# Fitting a nanobody to the heme-binding domain of neudesin

A loop tyrosine, able to offer both an aromatic face and a hydrogen bond, marks this site on the cytochrome b5 heme-binding domain of human neudesin. The binder was a 122-residue nanobody, numbered here sequentially rather than by an antibody scheme. Every structure was modelled, and every verdict on binding is a prediction, not a measurement.

Target sequence: VRLFTEEELARYGGEEEDQPIYLAVKGVVFDVTSGKEFYGRGAPYNALTGKDSTRGVAKMSLDPADLTHDTTGLTAKELEALDEVF

Starting nanobody: QVQLQESGGGLVQPGGSLRLSCAASGFFSMLDALSWVRQAPGEGREWVSSISAREGITYYADSVKGRFTIARDNVKNTLYLLMDSLKSDDTAVYYCAKSRLLSLSLDDIRYWGQGTQVTVSS

A model of the two together, with the target as the first chain:
């Protein structure tokens, strides 16, 4: 199992066309390169990539304050939404 | 649980049109994509079109681009595929599907409907 530091993961935020695109949820890194129309540079969900975006996914939010792994204050329904990723 | 049920298939002449419906239930996250996938007799499954569950962003396979339109009615929780200019090559069972991570890959489909038959024949 490869562990990514925040710095390493940030390299895979869709800025370079010949690099994979990664995002993390609940600490698990997913390769989302097949979805570059959603995740690539300039695409609607690019903000989630290159980082652990657990909170944003749970809250269905792209607000900069929600682009973090922090699950403080999430409701049971919001936490349940994360299950669909796995 | 997510449940998907297709309808609207049938027999149509080349050049004709059909509208498929997929009644959906269950919870959908922001990273869910709803898809149409088809399987012609004796062939593997082929991705046709997808729409993102929250933003409504659409994508199409090259073989159907310009002829098919995917749409979603969030109030009725219903996915549609409007098929125009149908060809014999479009004959297949059409499945409604939900995938994770906004993936267009069949490997990331978590839920499948039972399918509805579309036959394009003179």
């Amino acid at each position: 199992v490869r562990l990514f530091t925040e710095e390493e993961l940030a390299r895979y935020g869709g800025e370079e066309e010949d690099q994979p695109i990664y995002l993390a949820v609940k600490g698990v890194v997913f390769d989302v390169t097949s979805g570059k129309e959603f995740y690539g540079r300039g695409a609607p969900y690019n903000a989630l990539t290159g980082k652990d975006s657990t909170r944003g996914v749970a809250k269905m939010s792209l607000d900069p304050a929600d682009l973090t792994h922090d699950t403080t204050g999430l409701t049971a329904k919001e936490l349940e939404a994360l299950d669909e990723v796995f | 649980q997510v449940q998907l049920q297709e309808s609207g298939g049938g027999l149509v002449q080349p050049g004709g049109s059909l509208r498929l419906s997929c009644a959906a239930s269950g919870f959908f996250s922001m990273l869910d994509a709803l898809s149409w996938v088809r399987q012609a007799p004796g062939e593997g499954r082929e991705w046709v079109s997808s729409i993102s569950a929250r933003e409504g962003i659409t994508y199409y396979a090259d073989s159907v681009k310009g002829r098919f339109t995917i749409a979603r009615d969030n109030v009725k929780n219903t996915l549609y595929l409007l098929m125009d200019s149908l060809k014999s090559d479009d004959t297949a069972v059409y499945y409604c599907a939900k995938s994770r991570l906004l993936s267009l890959s069949l490997d990331d489909i978590r839920y499948w409907g039972q399918g509805t038959q579309v036959t394009v024949s003179s």

At the start, all three binding loops (CDRs) touched that tyrosine, target Y45. CDR1 also covered target V57, M60 and L62, CDR2 lay against F38, and CDR3 reached E84, V85 and F86. Each variant was made from the current lead, initially the starting nanobody, and compared with it.

## The binding loops around target Y45 and E84

The R100F variant's predicted affinity sank below that of the current lead. Binder R100 had hydrogen-bonded to the backbone of target V85 and F86, whereas the variant could not be placed reliably. A phenyl ring cannot donate those bonds, which probably explains the loss.

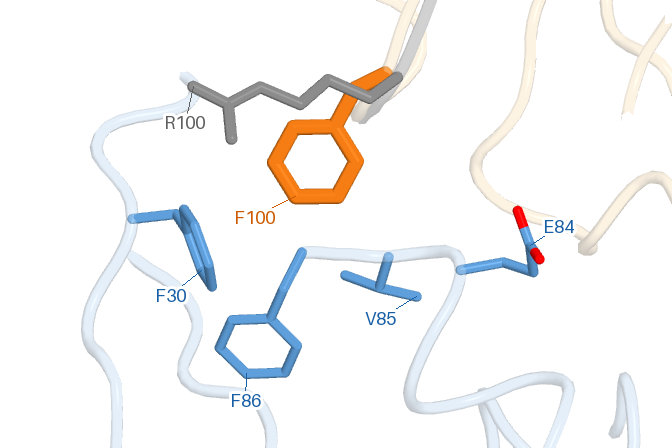
R100F beside target F30, E84, V85 and F86, with the old side chain gray, the new one orange and target residues blue. Dashes in these pictures mark polar contacts in a single prediction; some don't hold up in repeat predictions, and the text doesn't count them.

With S52Y, R54W and K98H in place, predicted binding was far worse. Binder S52 had touched target F38, R54 had grazed Y45 and M60, and K98 had formed a salt bridge with E84. No dependable pose remained, so crowding and lost charge are both possible causes.

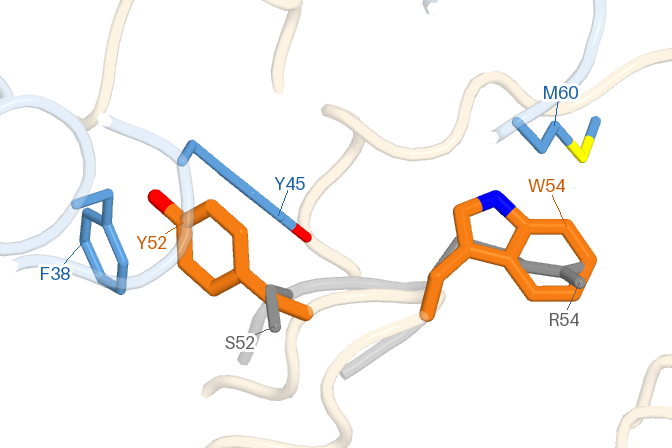
R54W and S52Y with target F38, Y45 and M60.

In the calculations, S29N appeared neutral. The asparagine settled against target V57 and A81 and hydrogen-bonded to the A81 backbone, where serine had made only glancing contact. Losing binder K98's salt bridge and contacts with target F38 may have offset this, and the lead was unchanged.

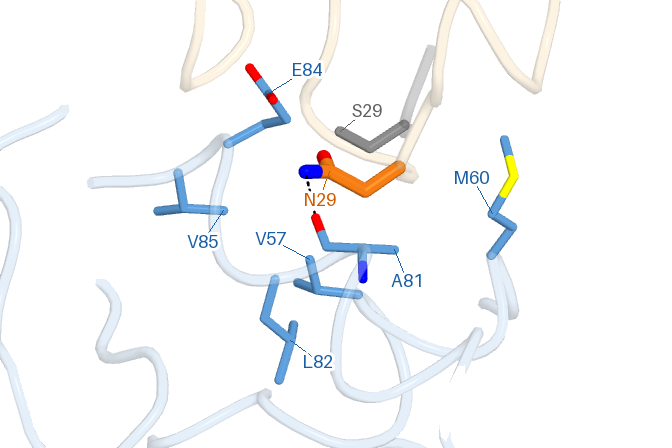
S29N among target V57, M60, A81, L82, E84 and V85.

The computed outcome for Y111H was about flat. Either ring only brushed target E84, and small contact changes elsewhere brought no evident net benefit. The lead kept its tyrosine.

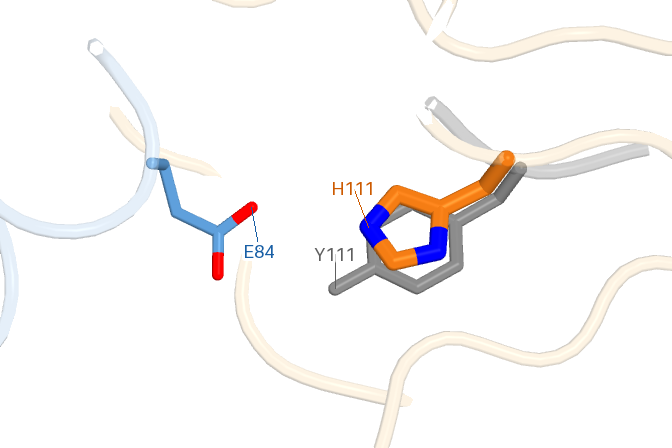
Y111H beside target E84.

For L102F, predicted affinity was lowered. Binder L102 had nestled among target F38, Y39 and Y45, but the variant found no convincing pose. This aromatic cluster may accommodate a branched aliphatic side chain more easily than another rigid ring.

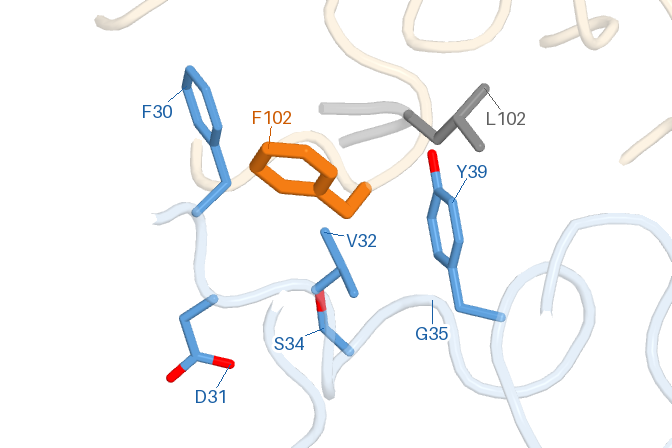
L102F, with the old binder laid onto the new pose, near target F30, D31, V32, S34, G35 and Y39.

## The hydrophobic patch at target V57 and its surroundings

The variant combining S29N, M30L and R110K rose above the current lead in predicted affinity. Binder N29 again bonded to the target A81 backbone. L30 kept methionine's hydrophobic partners, added target L48 and made a backbone hydrogen bond with V57, while K110 bonded to the backbone of target E84 instead of F86. Leucine may have filled the patch better, but its contribution was not isolated. All three edits were carried forward.

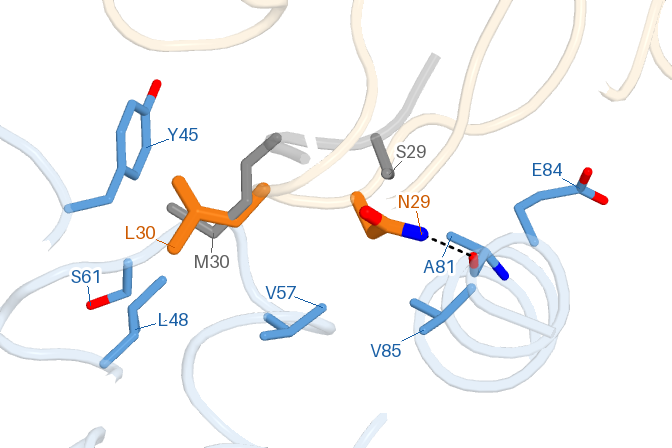
M30L and S29N with target Y45, L48, V57, S61, A81, E84 and V85.

With L30F and L101I, the target was expected to be held far less well. Binder L30 had occupied the hydrophobic patch, and L101 had touched target F30 and bonded through its backbone to Y39. The variant had no reliable pose, perhaps because of the larger ring, isoleucine's branching near the backbone, or both.

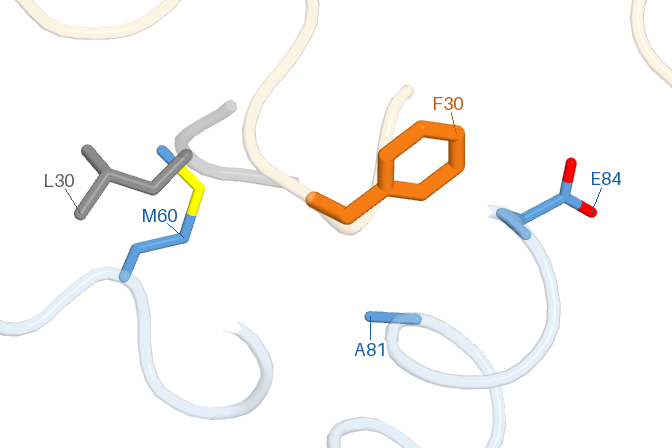
L30F, with the old binder overlaid on the new pose, near target M60, A81 and E84.

In the model, G56R appeared to boost binding slightly. Neither residue touched the target consistently, so direct contacts do not explain the gain. Elsewhere, binder L31 reached target V85 and F28 reached E84, while F27 left the helix bearing target K77. R56 joined the lead.

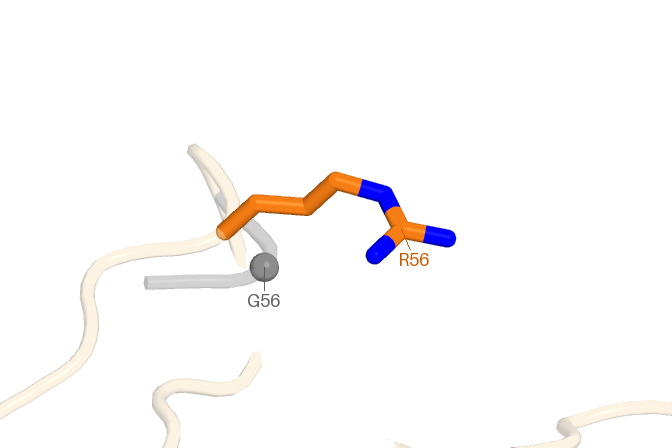
G56R, with no target residue close enough to be drawn.

The computed outcome for F28I, L31W and Y111N was strongly negative. Binder L31 had lain against target L23, V57 and V85, whereas tryptophan met M60, A81, E84 and V85 in a shifted pose. Binder positions 28 and 111 lost target E84, and N29 lost its bond to A81. The indole may have been too large for leucine's place, though the other edits could share the blame.

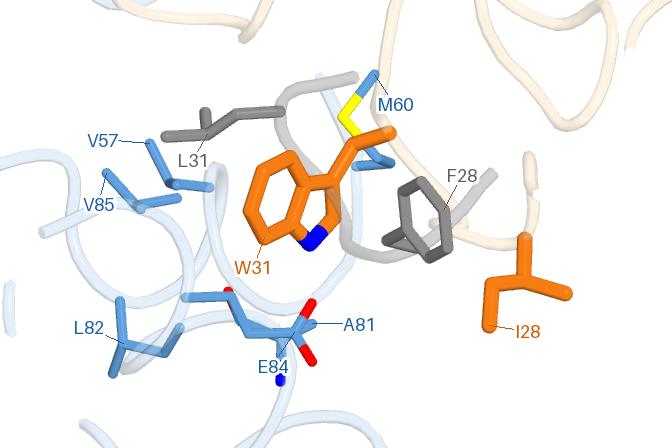
L31W and F28I, with the old binder laid onto the new pose, near target V57, M60, A81, L82, E84 and V85.

## CDR2 and the acidic edges of the site

For F28N with R54L, predicted affinity fell. Binder N28 still touched target E84. L54 rested on target Y45 and L62 but lacked the hydrogen bonds that R54 had made to Y45 and the M60 backbone, suggesting that nonpolar contact was a poor substitute here.

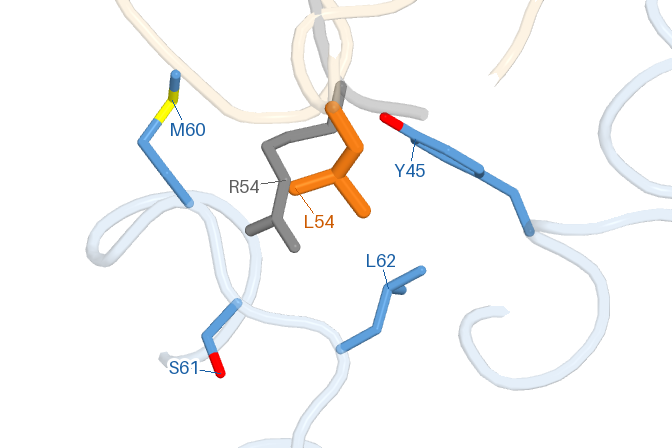
R54L with target Y45, M60, S61 and L62.

The variant carrying F28Y, A53F and E55I was predicted to stay about level with the current lead. Binder F53 met target M60, and I55 spread over P44, Y45 and L62. However, Y28 lost target E84, and binder L30 and R54 lost their backbone bonds to Y45. Gains and losses plausibly cancelled, and none of the edits was kept.

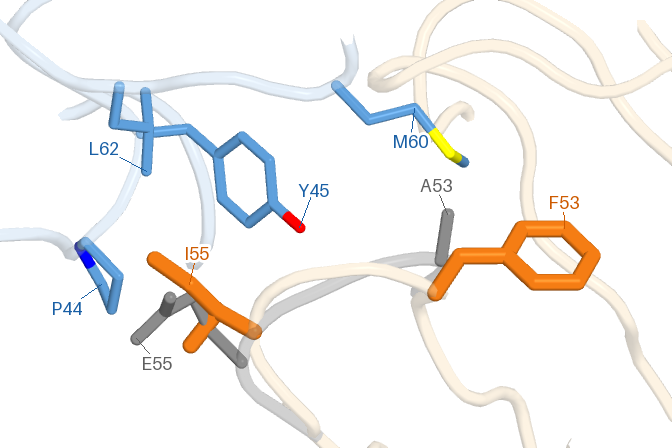
E55I and A53F with target P44, Y45, M60 and L62.

With L104R in place, modelled binding improved. Leucine had touched target F38 and bonded through its backbone to S34, whereas arginine formed a salt bridge with target E37. Its long, positively charged side chain seems well suited to this acidic edge, and the variant became the current lead.

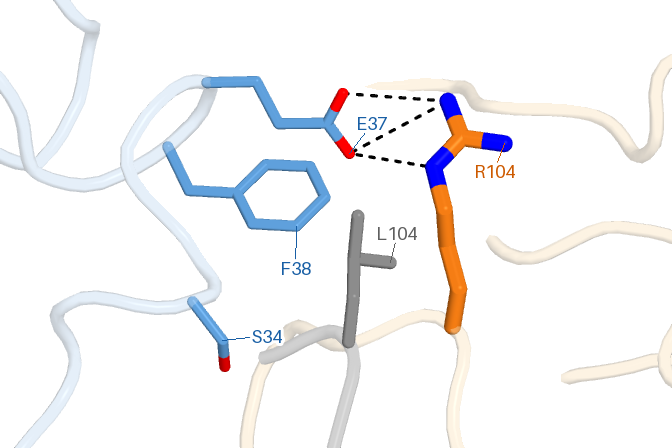
L104R with target S34, E37 and F38.

In the calculations, F28K, E55I and R100L together appeared to compromise binding severely. Binder K28 gained a salt bridge to target E84 as K110 lost one, and I55 traded target P44 and L62 for Y45. L100 touched target V85 and F86 but lost arginine's bond to the V85 backbone. That loss echoes R100F, although it was not isolated here.

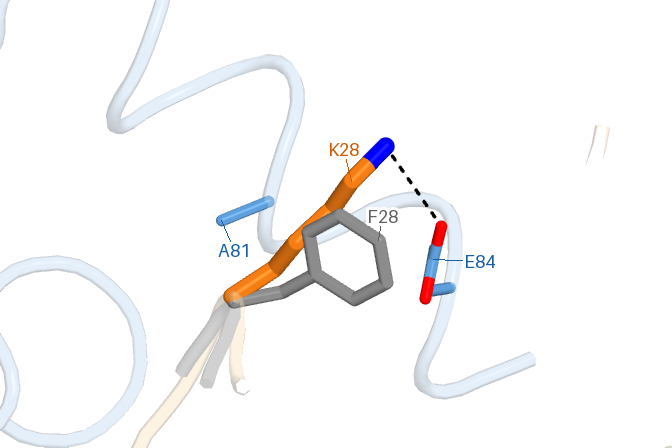
F28K beside target A81 and E84.

## CDR2 across target F38, P44 and Y45

The computed outcome for R54D with I57M was positive. Binder D54 touched and hydrogen-bonded to target Y45, giving up arginine's bond to the M60 backbone. M57 covered target F38, P44 and Y45 as isoleucine had, and binder F27 returned to target K77, E80 and A81. A shorter polar residue and a more flexible hydrophobic one may have fitted better around Y45. Both entered the lead.

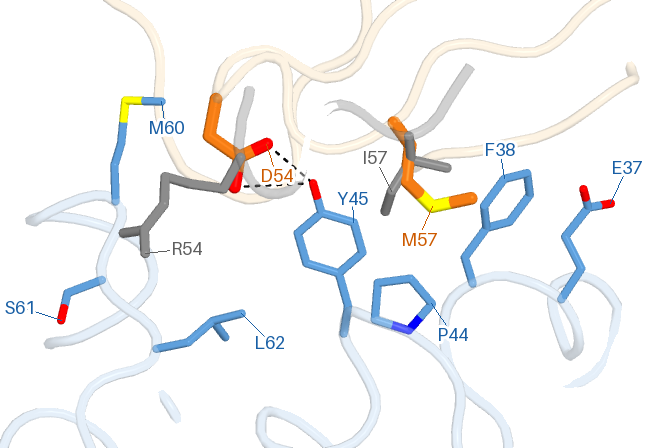
I57M and R54D with target E37, F38, P44, Y45, M60, S61 and L62.

For R56G, M57V and R104L together, predicted affinity was sharply lowered. Binder R56 had by now come to rest on target Y45 and L62, contact that glycine largely lost. Valine kept methionine's partners, but L104 exchanged the target E37 salt bridge for contact with F38. Undoing two earlier favorable edits probably contributed to the drop.

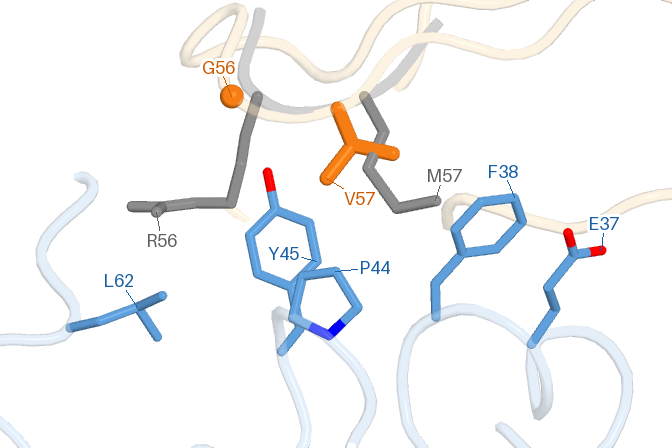
M57V and R56G with target E37, F38, P44, Y45 and L62.

The M57W and Y59L variant's expected affinity sank far below that of the current lead. Both positions kept their target partners, but binder S52 lost its hydrogen bond to target Y45, and D54 and R56 no longer lay against that ring. Tryptophan's bulk may have displaced its neighbors, though Y59L cannot be excluded.

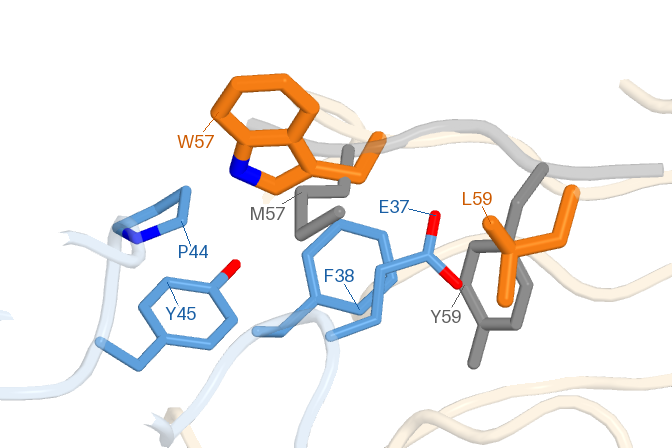
M57W and Y59L with target E37, F38, P44 and Y45.

## The interface as a whole

The best design carried S29N, M30L, R54D, G56R, I57M, L104R and R110K. It had a confidently modelled interface and was predicted to bind far better than the starting nanobody.

Final nanobody: QVQLQESGGGLVQPGGSLRLSCAASGFFNLLDALSWVRQAPGEGREWVSSISADERMTYYADSVKGRFTIARDNVKNTLYLLMDSLKSDDTAVYYCAKSRLLSRSLDDIKYWGQGTQVTVSS

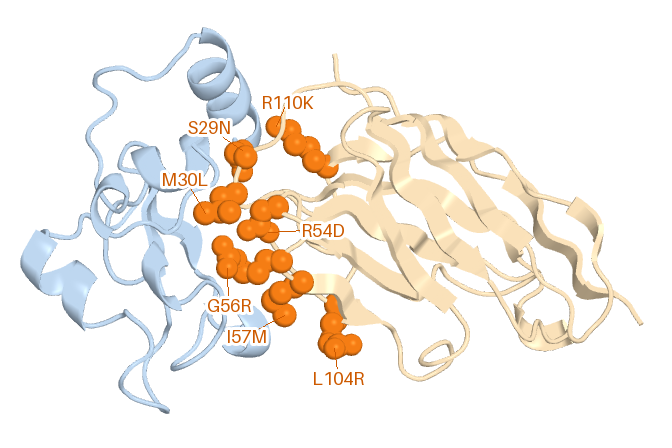
The final complex, with the target pale blue, the binder pale orange and side chains that differ from the start as orange spheres.

The predictions favor medium-sized aliphatic side chains at the center: binder L30 and L31 around target V57, and L102 among target F38, Y39 and Y45. In CDR2 they favor small polar residues at 52 and 54 to bond with target Y45, with arginine at 56 and methionine at 57 lying against it. At the edges, they favor binder R104 opposite target E37, and hydrogen-bond donors for the target backbone: N29 for A81, K110 for E84 and R100 for V85.

The same predictions argue against a nonpolar residue at binder position 100 and against phenylalanine at 102. Large aromatics at 30, 31, 52, 54 and 57 also look risky, although each was tried only alongside other edits.